# A nanobody against Phosphatase IIIC, swap by swap

The starting design is a 116-residue nanobody that rests its CDR loops and part of its framework against helices and loops of Phosphatase IIIC. Every structure and binding outcome here is a computed prediction, with nothing measured in the laboratory.

Target sequence: MKRLVIDLDDTLTISNPDLSYSEKEPNLPLIAKLREYKAQGFEILIQTARNMRTYQGAVGKINANTLPVILEWLKKHDVPYDEIYVGKPWCGTEGFYVDDRAIRPREFVTLSLAEINALIESGK

Starting binder: EVQLVESGGGLVQPGRSLTLSCAASGFTVSLINMGWYRQAPGKQRELVAAIYRDLTSYADSVKGRFTISRDNAKNSIYLQMNSLRPEDTALYYCAAIDPVNNKYYWGQGTQVTVSS

Modelled complex:
């Protein structure tokens, strides 16, 4: 089973705090790489913590208020995906995610699948 | 060193067309995320169109009217602007974009003025 789980903000979007969510610029090299994985048979799942702080974890409010903006942006920039999840736990202002199968956006863009697999294996 | 030189700006009447050119040196345009940005007086610089390999992206306000393209032999990108409107009046910049390292390389810009 080939699946990848990809973040939205500062991953598919280019980091820019001066732009609204609807105005975020697309990370075209990362999206290009994502299309290559799609063509290789990967299912693509977007998972985002967007507005989890704003709505204090209320996923229903995120579905009503945040998800439409996300879907419009993804359609506007022709981003491939098979599933989308809101409600990713927010790691706070000073936190981070720890995961044995995670890589950074730069690694996704610059490394081959074989190099990514080696990186994951070596990080055990 | 990276250099980007825009040309093709000018004064045009509404409804007419204009083609902007950006000649690049110091890198290969086919390998880099490239874009056209514009800045109208009193407004923030905004992305108009971007191109990376076969992917393109457009601002909503220009979609269907503007087309970004690349000529690898001339190491250049272009912006074909059709059905121009007064609100397209702005200084247009060519940019090379490295979102991984948050680096932008800018040209000096070329002025487009659409008279109403």
């Amino acid at each position: 089973m080939k699946r990848l789980v990809i973040d939205l903000d500062d991953t598919l979007t280019i980091s820019n705090p001066d732009l609204s969510y609807s105005e975020k610029e697309p990370n075209l090299p990362l999206i290009a790489k994502l299309r290559e994985y799609k063509a290789q048979g990967f299912e693509i799942l977007i998972q985002t913590a967007r507005n989890m702080r704003t709505y204090q974890g209320a996923v229903g409010k995120i579905n009503a208020n945040t998800l439409p903006v996300i879907l419009e942006w993804l359609k506007k920039h022709d981003v491939p995906y098979d599933e989308i999840y809101v409600g990713k736990p927010w790691c706070g202002t000073e936190g981070f995610y720890v995961d044995d199968r995670a890589i950074r956006p730069r690694e996704f863009v610059t490394l081959s699948l074989a190099e990514i697999n080696a990186l994951i294996e070596s990080g055990k | 060193e990276v250099q980007l030189v825009e040309s093709g700006g000018g004064l045009v009447q509404p409804g007419r067309s204009l083609t902007l050119s950006c000649a690049a040196s110091g890198f290969t345009v086919s390998l880099i995320n490239m874009g056209w940005y514009r800045q109208a007086p009193g407004k923030q610089r905004e992305l108009v169109a971007a191109i990376y390999r076969d992917l393109t992206s457009y601002a909503d306000s220009v979609k269907g009217r503007f087309t970004i393209s690349r000529d690898n032999a001339k190491n250049s990108i272009y912006l074909q602007m059709n059905s121009l409107r007064p609100e397209d009046t702005a200084l247009y910049y060519c940019a090379a974009i490295d979102p991984v390292n948050n680096k932008y390389y800018w040209g000096q810009g070329t002025q487009v003025t659409v008279s109403s």

Residues are numbered sequentially along each chain, not by an antibody scheme. In the binder's CDR2, Tyr52 and Leu55 cover a largely nonpolar helical patch running from target Leu28 to Arg35. Binder Asn33 and Pro99 meet at target Pro29, while binder Tyr37 and Tyr104 hydrogen-bond to target Glu25. Each trial alters the template, meaning the best design so far, and every swap is in the binder.

## Trial 1

After Pro99Val, is the binder predicted to attach better than before?

No, it attaches far less well. In CDR3, Pro99 lies against target Ile14, Asn27 and Pro29, but the variant cannot be placed reliably. Valine is also small and nonpolar, so these contacts alone do not explain the loss. The starting design remains the template.

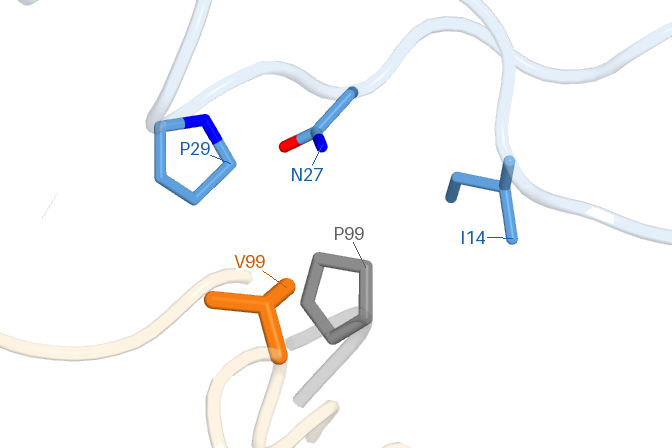
Pro99Val laid onto the earlier pose by target Ile14, Asn27 and Pro29, with the old side chain gray, the new one orange and target residues blue. Only one of the repeated predictions is pictured each time, with dashes for its possible hydrogen bonds; some don't hold up in repeat predictions, and the text doesn't count them.

## Trial 2

Is predicted binding lost with Leu55Val and Val100Gln?

Yes, it declines sharply. Leu55 sits against target Ile31, Ala32 and Arg35, and CDR3's Val100 against target Arg106. The variant has no dependable pose. A shorter side chain at 55 or a polar one at 100 could spoil the packing, but this trial cannot separate them.

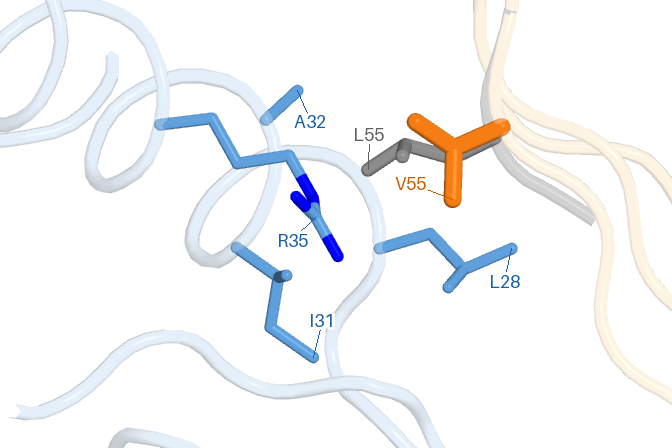
Leu55Val laid onto the earlier pose, with target Leu28, Ile31, Ala32 and Arg35.

## Trial 3

Is the variant with Tyr52Phe and Pro99Phe expected to bind more tightly than the template?

No, much less tightly, and its placement is uncertain. Tyr52, which covers target Leu28, Pro29 and Ala32, loses its hydroxyl, while a bulky ring replaces the compact Pro99. Crowding near target Pro29 is plausible, though either swap could be responsible.

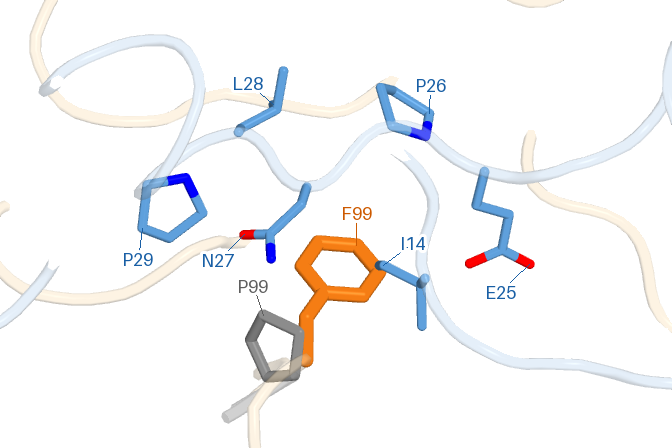
Pro99Phe laid onto the earlier pose, with target Ile14 and Glu25 through Pro29.

## Trial 4

Can you say whether Asn33Phe and Tyr52Thr make the modelled binder attach better?

They make it attach far less well. CDR1's Asn33, beside target Pro29, becomes aromatic, while position 52 gives up its ring on the target helix. No trustworthy pose emerges. Threonine may cover too little of the helix, but neither swap is tested alone.

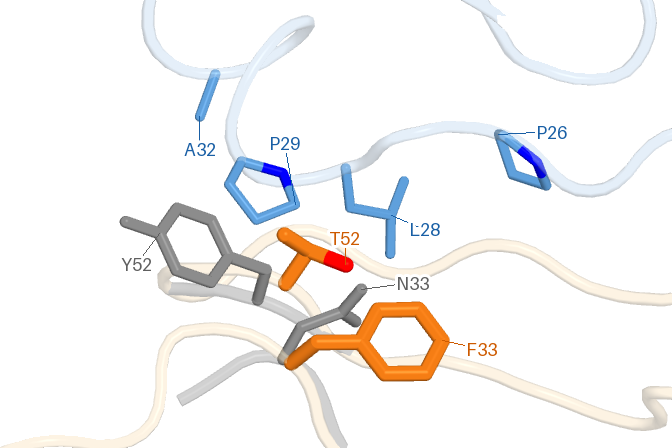
Tyr52Thr and Asn33Phe laid onto the earlier pose, with target Pro26, Leu28, Pro29 and Ala32.

## Trial 5

Is computed binding lost with Leu55Met and Pro99Val?

Yes, it falls steeply, leaving no clear pose. Methionine offers a flexible chain where branched leucine meets target Ile31, Ala32 and Arg35. Pro99Val alone already causes a large loss on this template, so little can be concluded about methionine.

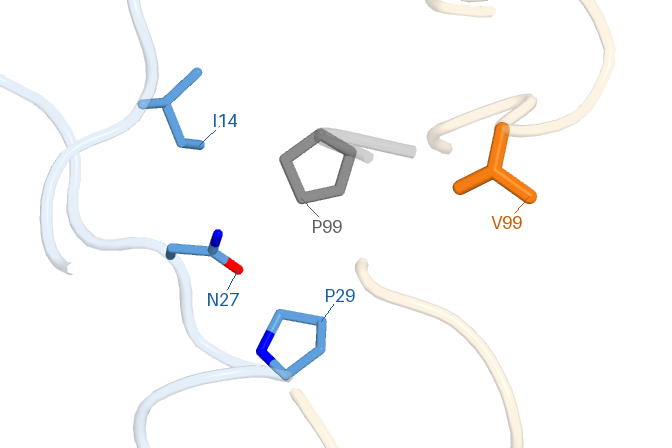
Pro99Val laid onto the earlier pose, with target Ile14, Asn27 and Pro29.

## Trial 6

Do Ala50Tyr and Leu55Glu give tighter predicted binding than the template?

No, far weaker binding, with no reliable placement. In CDR2, Ala50 only grazes target Leu28, and tyrosine may not fit there. Glutamate at 55 could in principle pair with target Arg35, but it also brings charge to nonpolar target Ile31 and Ala32. Either swap may do the damage.

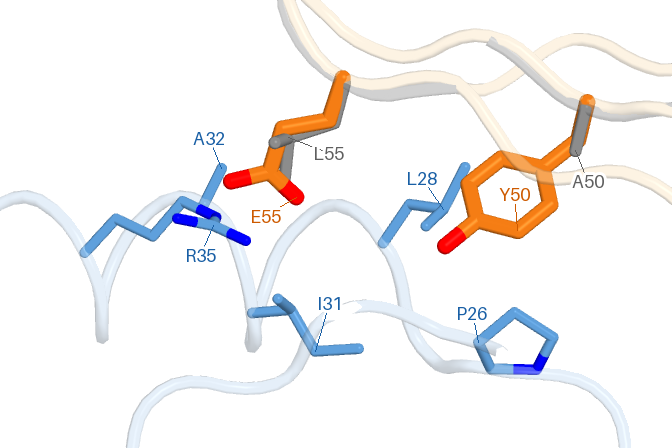
Leu55Glu and Ala50Tyr laid onto the earlier pose, with target Leu28, Ile31, Ala32 and Arg35.

## Trial 7

After Tyr104Leu, is the binder expected to attach better?

No, it attaches much less well. CDR3's Tyr104 hydrogen-bonds to target Glu25, which a leucine side chain cannot do. The variant's pose is uncertain, but this lone swap suggests that the bond, or the ring that presents it, matters.

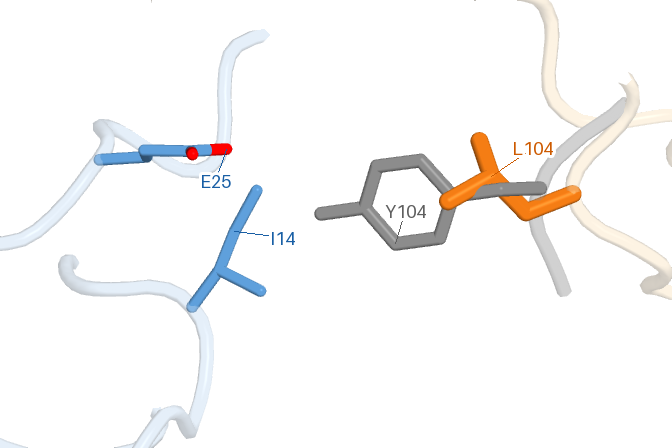
Tyr104Leu laid onto the earlier pose, with target Ile14 and Glu25.

## Trial 8

Is modelled binding lost with Ala50Gly and Asn101Trp?

Yes, it declines. Ala50 brushes target Leu28, and CDR3's Asn101 just reaches target Arg106. Glycine may loosen the backbone, or tryptophan may be too bulky, but without a dependable pose the cause stays open. The template is still the starting design.

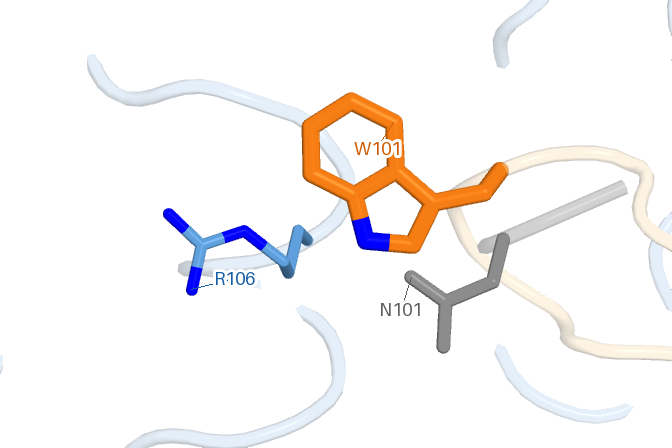
Asn101Trp with target Arg106.

## Trial 9

Is the variant with Asn33Tyr and Thr56Tyr predicted to bind more tightly than the template?

Yes, more tightly. Where Asn33 meets only target Pro29, Tyr33 spreads over target Ile14, Leu28 and Pro29 and hydrogen-bonds to the backbone of target Pro26. A ring tipped with a hydroxyl suits a nonpolar patch edged by exposed backbone. Position 56, in CDR2, makes no lasting contact before or after. The new contacts are therefore at 33, although the gain belongs to the pair. Both swaps enter the template.

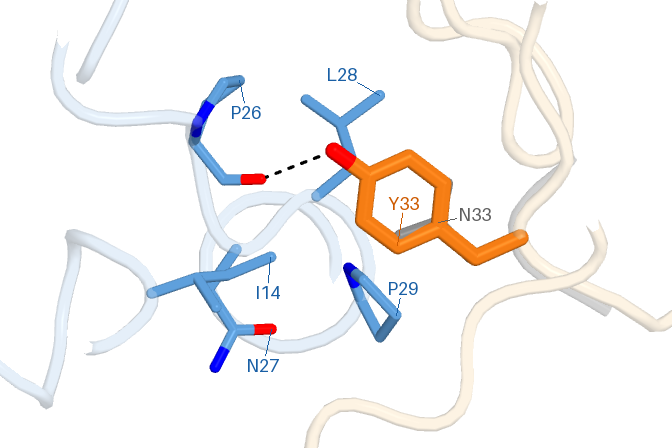
Asn33Tyr with target Ile14, Pro26, Asn27, Leu28 and Pro29.

## Trial 10

With Ala50Val and Pro99Thr, does the modelled binder attach better than before?

No, far less well, and it cannot be placed with confidence. Valine adds bulk where Ala50 skims target Leu28. Threonine brings a hydroxyl where Pro99 now touches target Ile14 and Asn27. Either the bulk or the polarity could be unwelcome.

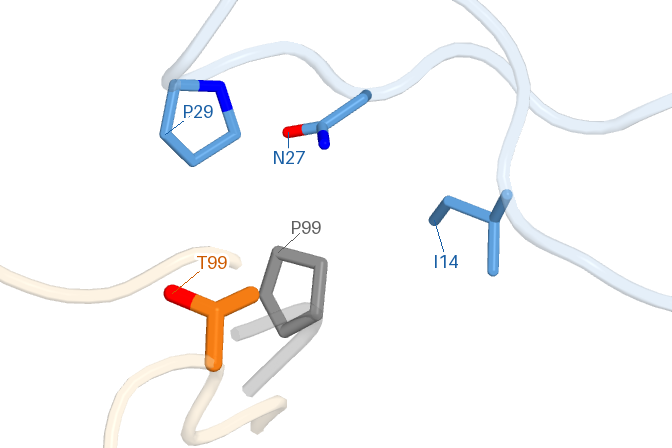
Pro99Thr laid onto the earlier pose, with target Ile14, Asn27 and Pro29.

## Trial 11

Is predicted binding lost with Leu55Val?

Yes, it declines. Leu55 reaches target Ile31, Ala32 and Arg35, whereas Val55 settles against target Leu28 and Ala32. Valine keeps the nonpolar character but is a carbon shorter, so the likely cost is its reach along the helix. Leucine stays.

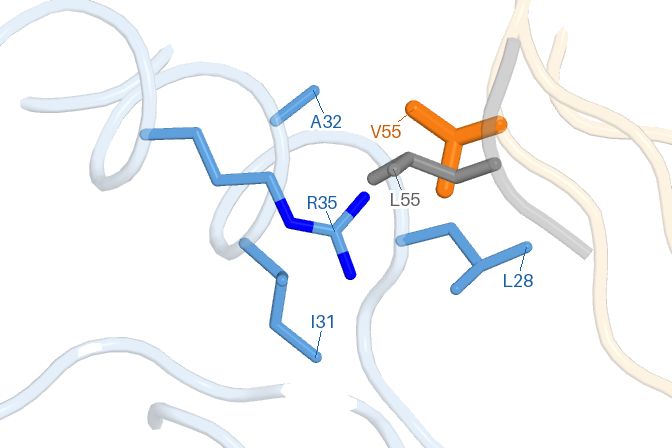
Leu55Val with target Leu28, Ile31, Ala32 and Arg35.

## Trial 12

Do Thr28Leu and Leu55Ala give tighter computed binding than the template?

No, much weaker binding, and no settled pose. Binder Thr28, in CDR1, has no consistent contact with the target, while alanine removes most of the side chain that meets target Ile31, Ala32 and Arg35. This fits a need for reach at 55, though Thr28Leu may contribute.

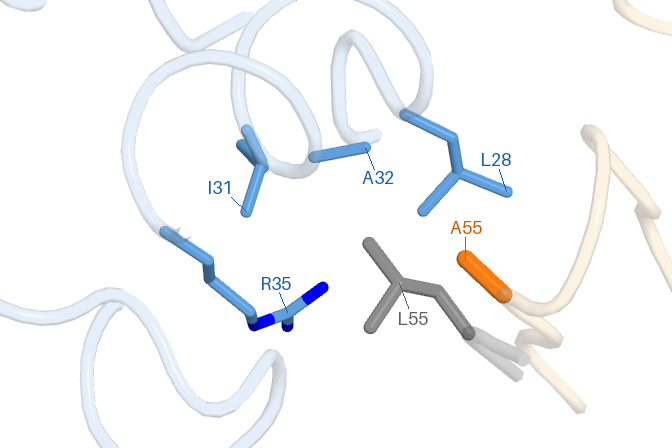
Leu55Ala with target Leu28, Ile31, Ala32 and Arg35.

## Trial 13

After Tyr58Glu, is the binder predicted to attach better?

No, it attaches far less well. CDR2's Tyr58 makes only glancing contact with target Lys76. Glutamate might seem a natural partner for lysine, yet the variant finds no reliable pose. So light a contact does not explain the loss; perhaps the ring supports the binder's own structure.

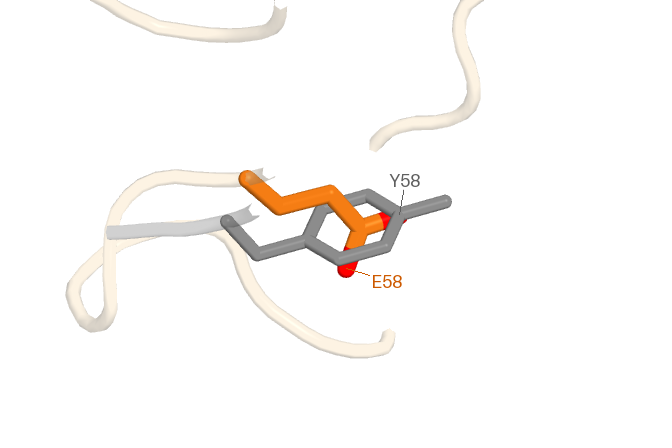
Tyr58Glu, with no target residue near enough to be drawn.

## Trial 14

Is computed binding lost with Ile32Thr?

No, it improves. Neither isoleucine nor threonine keeps in contact with the target at this CDR1 position, so contacts offer no explanation. The smaller, more polar residue may influence the loop that carries binder Tyr33. The swap joins the template.

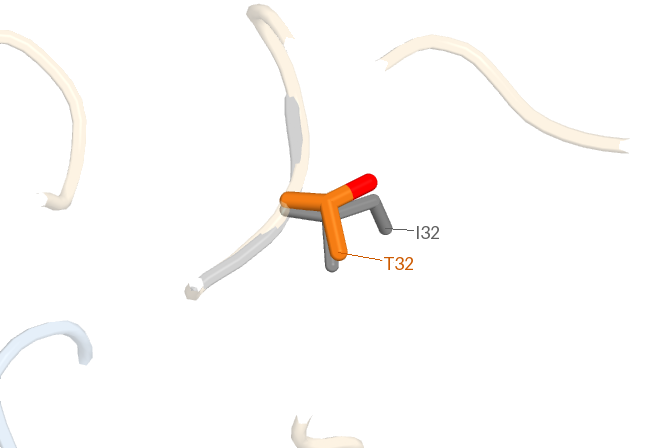
Ile32Thr, with no target residue near enough to be drawn.

## Trial 15

Is the Pro99Val variant expected to bind more tightly than the current template?

Yes, more tightly. In this template Pro99 touches only target Pro29, whereas Val99 lies against target Ile14, Asn27 and Pro29. Its nonpolar branches appear to recover packing that proline no longer supplies. The same swap causes a large predicted loss in trial 1, so its value depends on the intervening changes at binder positions 32, 33 and 56, singly or together. Val99 is carried forward.

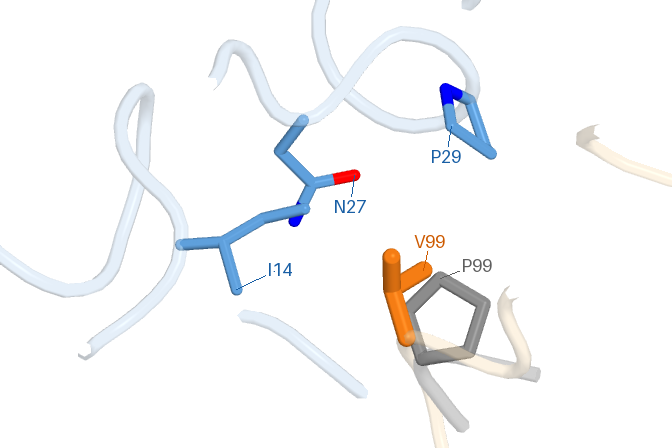
Pro99Val with target Ile14, Asn27 and Pro29.

## Trial 16

After Arg53Ser, does the modelled binder attach better?

No, about as before. CDR2's Arg53 forms a salt bridge with target Glu36, while serine finds no regular partner. Binder Asp60 also stops packing against target Lys76, and binder Val99 against target Pro29. The bridge seems dispensable here, perhaps because water competes for both charges. The template keeps Arg53.

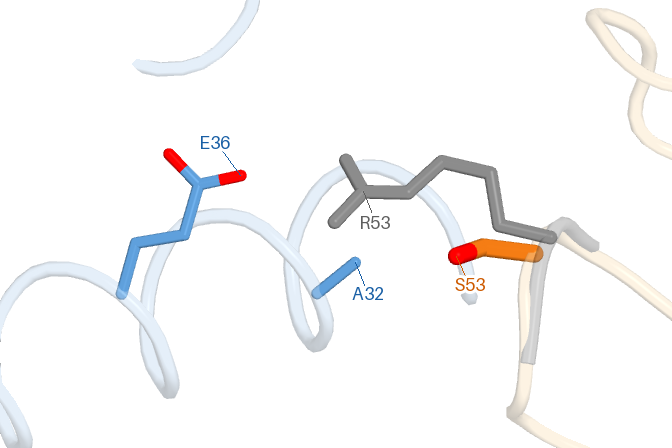
Arg53Ser with target Ala32 and Glu36.

## The resulting design

The best design is that of trial 15, carrying Ile32Thr, Asn33Tyr, Thr56Tyr and Pro99Val. Its predicted binding is far better than the starting design's, and its interface is modelled with confidence.

Final binder: EVQLVESGGGLVQPGRSLTLSCAASGFTVSLTYMGWYRQAPGKQRELVAAIYRDLYSYADSVKGRFTISRDNAKNSIYLQMNSLRPEDTALYYCAAIDVVNNKYYWGQGTQVTVSS

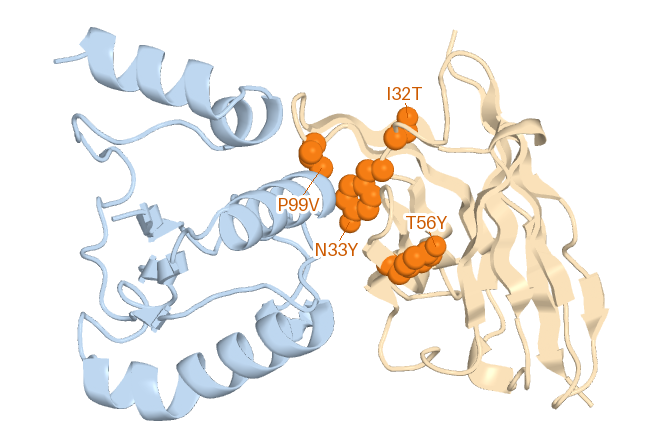
The whole final complex, with the target pale blue, the binder pale orange and side chains that differ from the start as orange spheres.

## What this target wants from a binder

The predictions favor aromatic and nonpolar cover around target Leu28, Pro29 and Ala32. On the binder, that means tyrosine at 33, which also bonds to the backbone of target Pro26, tyrosine at 52, and leucine at 55, long enough to reach target Ile31 and Arg35. Position 99 does best with a compact nonpolar residue: proline in the starting design, valine once Thr32, Tyr33 and Tyr56 are present.

Around this core, the favored design holds target Glu25 with hydrogen bonds from binder Tyr37 and Tyr104 and packing from binder Leu47. Binder Gln44 bonds to the backbone of target Asp18, binder Ser57 to target His77, and binder Asp60 pairs with target Lys76. Binder Val100 rests on target Arg106 and Thr110. Of these surrounding positions, only 104 is tested alone. The salt bridge from binder Arg53 appears optional.

The predictions argue against shortening binder Leu55, replacing Tyr104 with leucine, or putting glutamate at 58. Changes at binder positions 50 and 52 also fare poorly, though only ever in company with other swaps. They also favor judging each swap in its setting, since the same side chain can hurt one template and help another.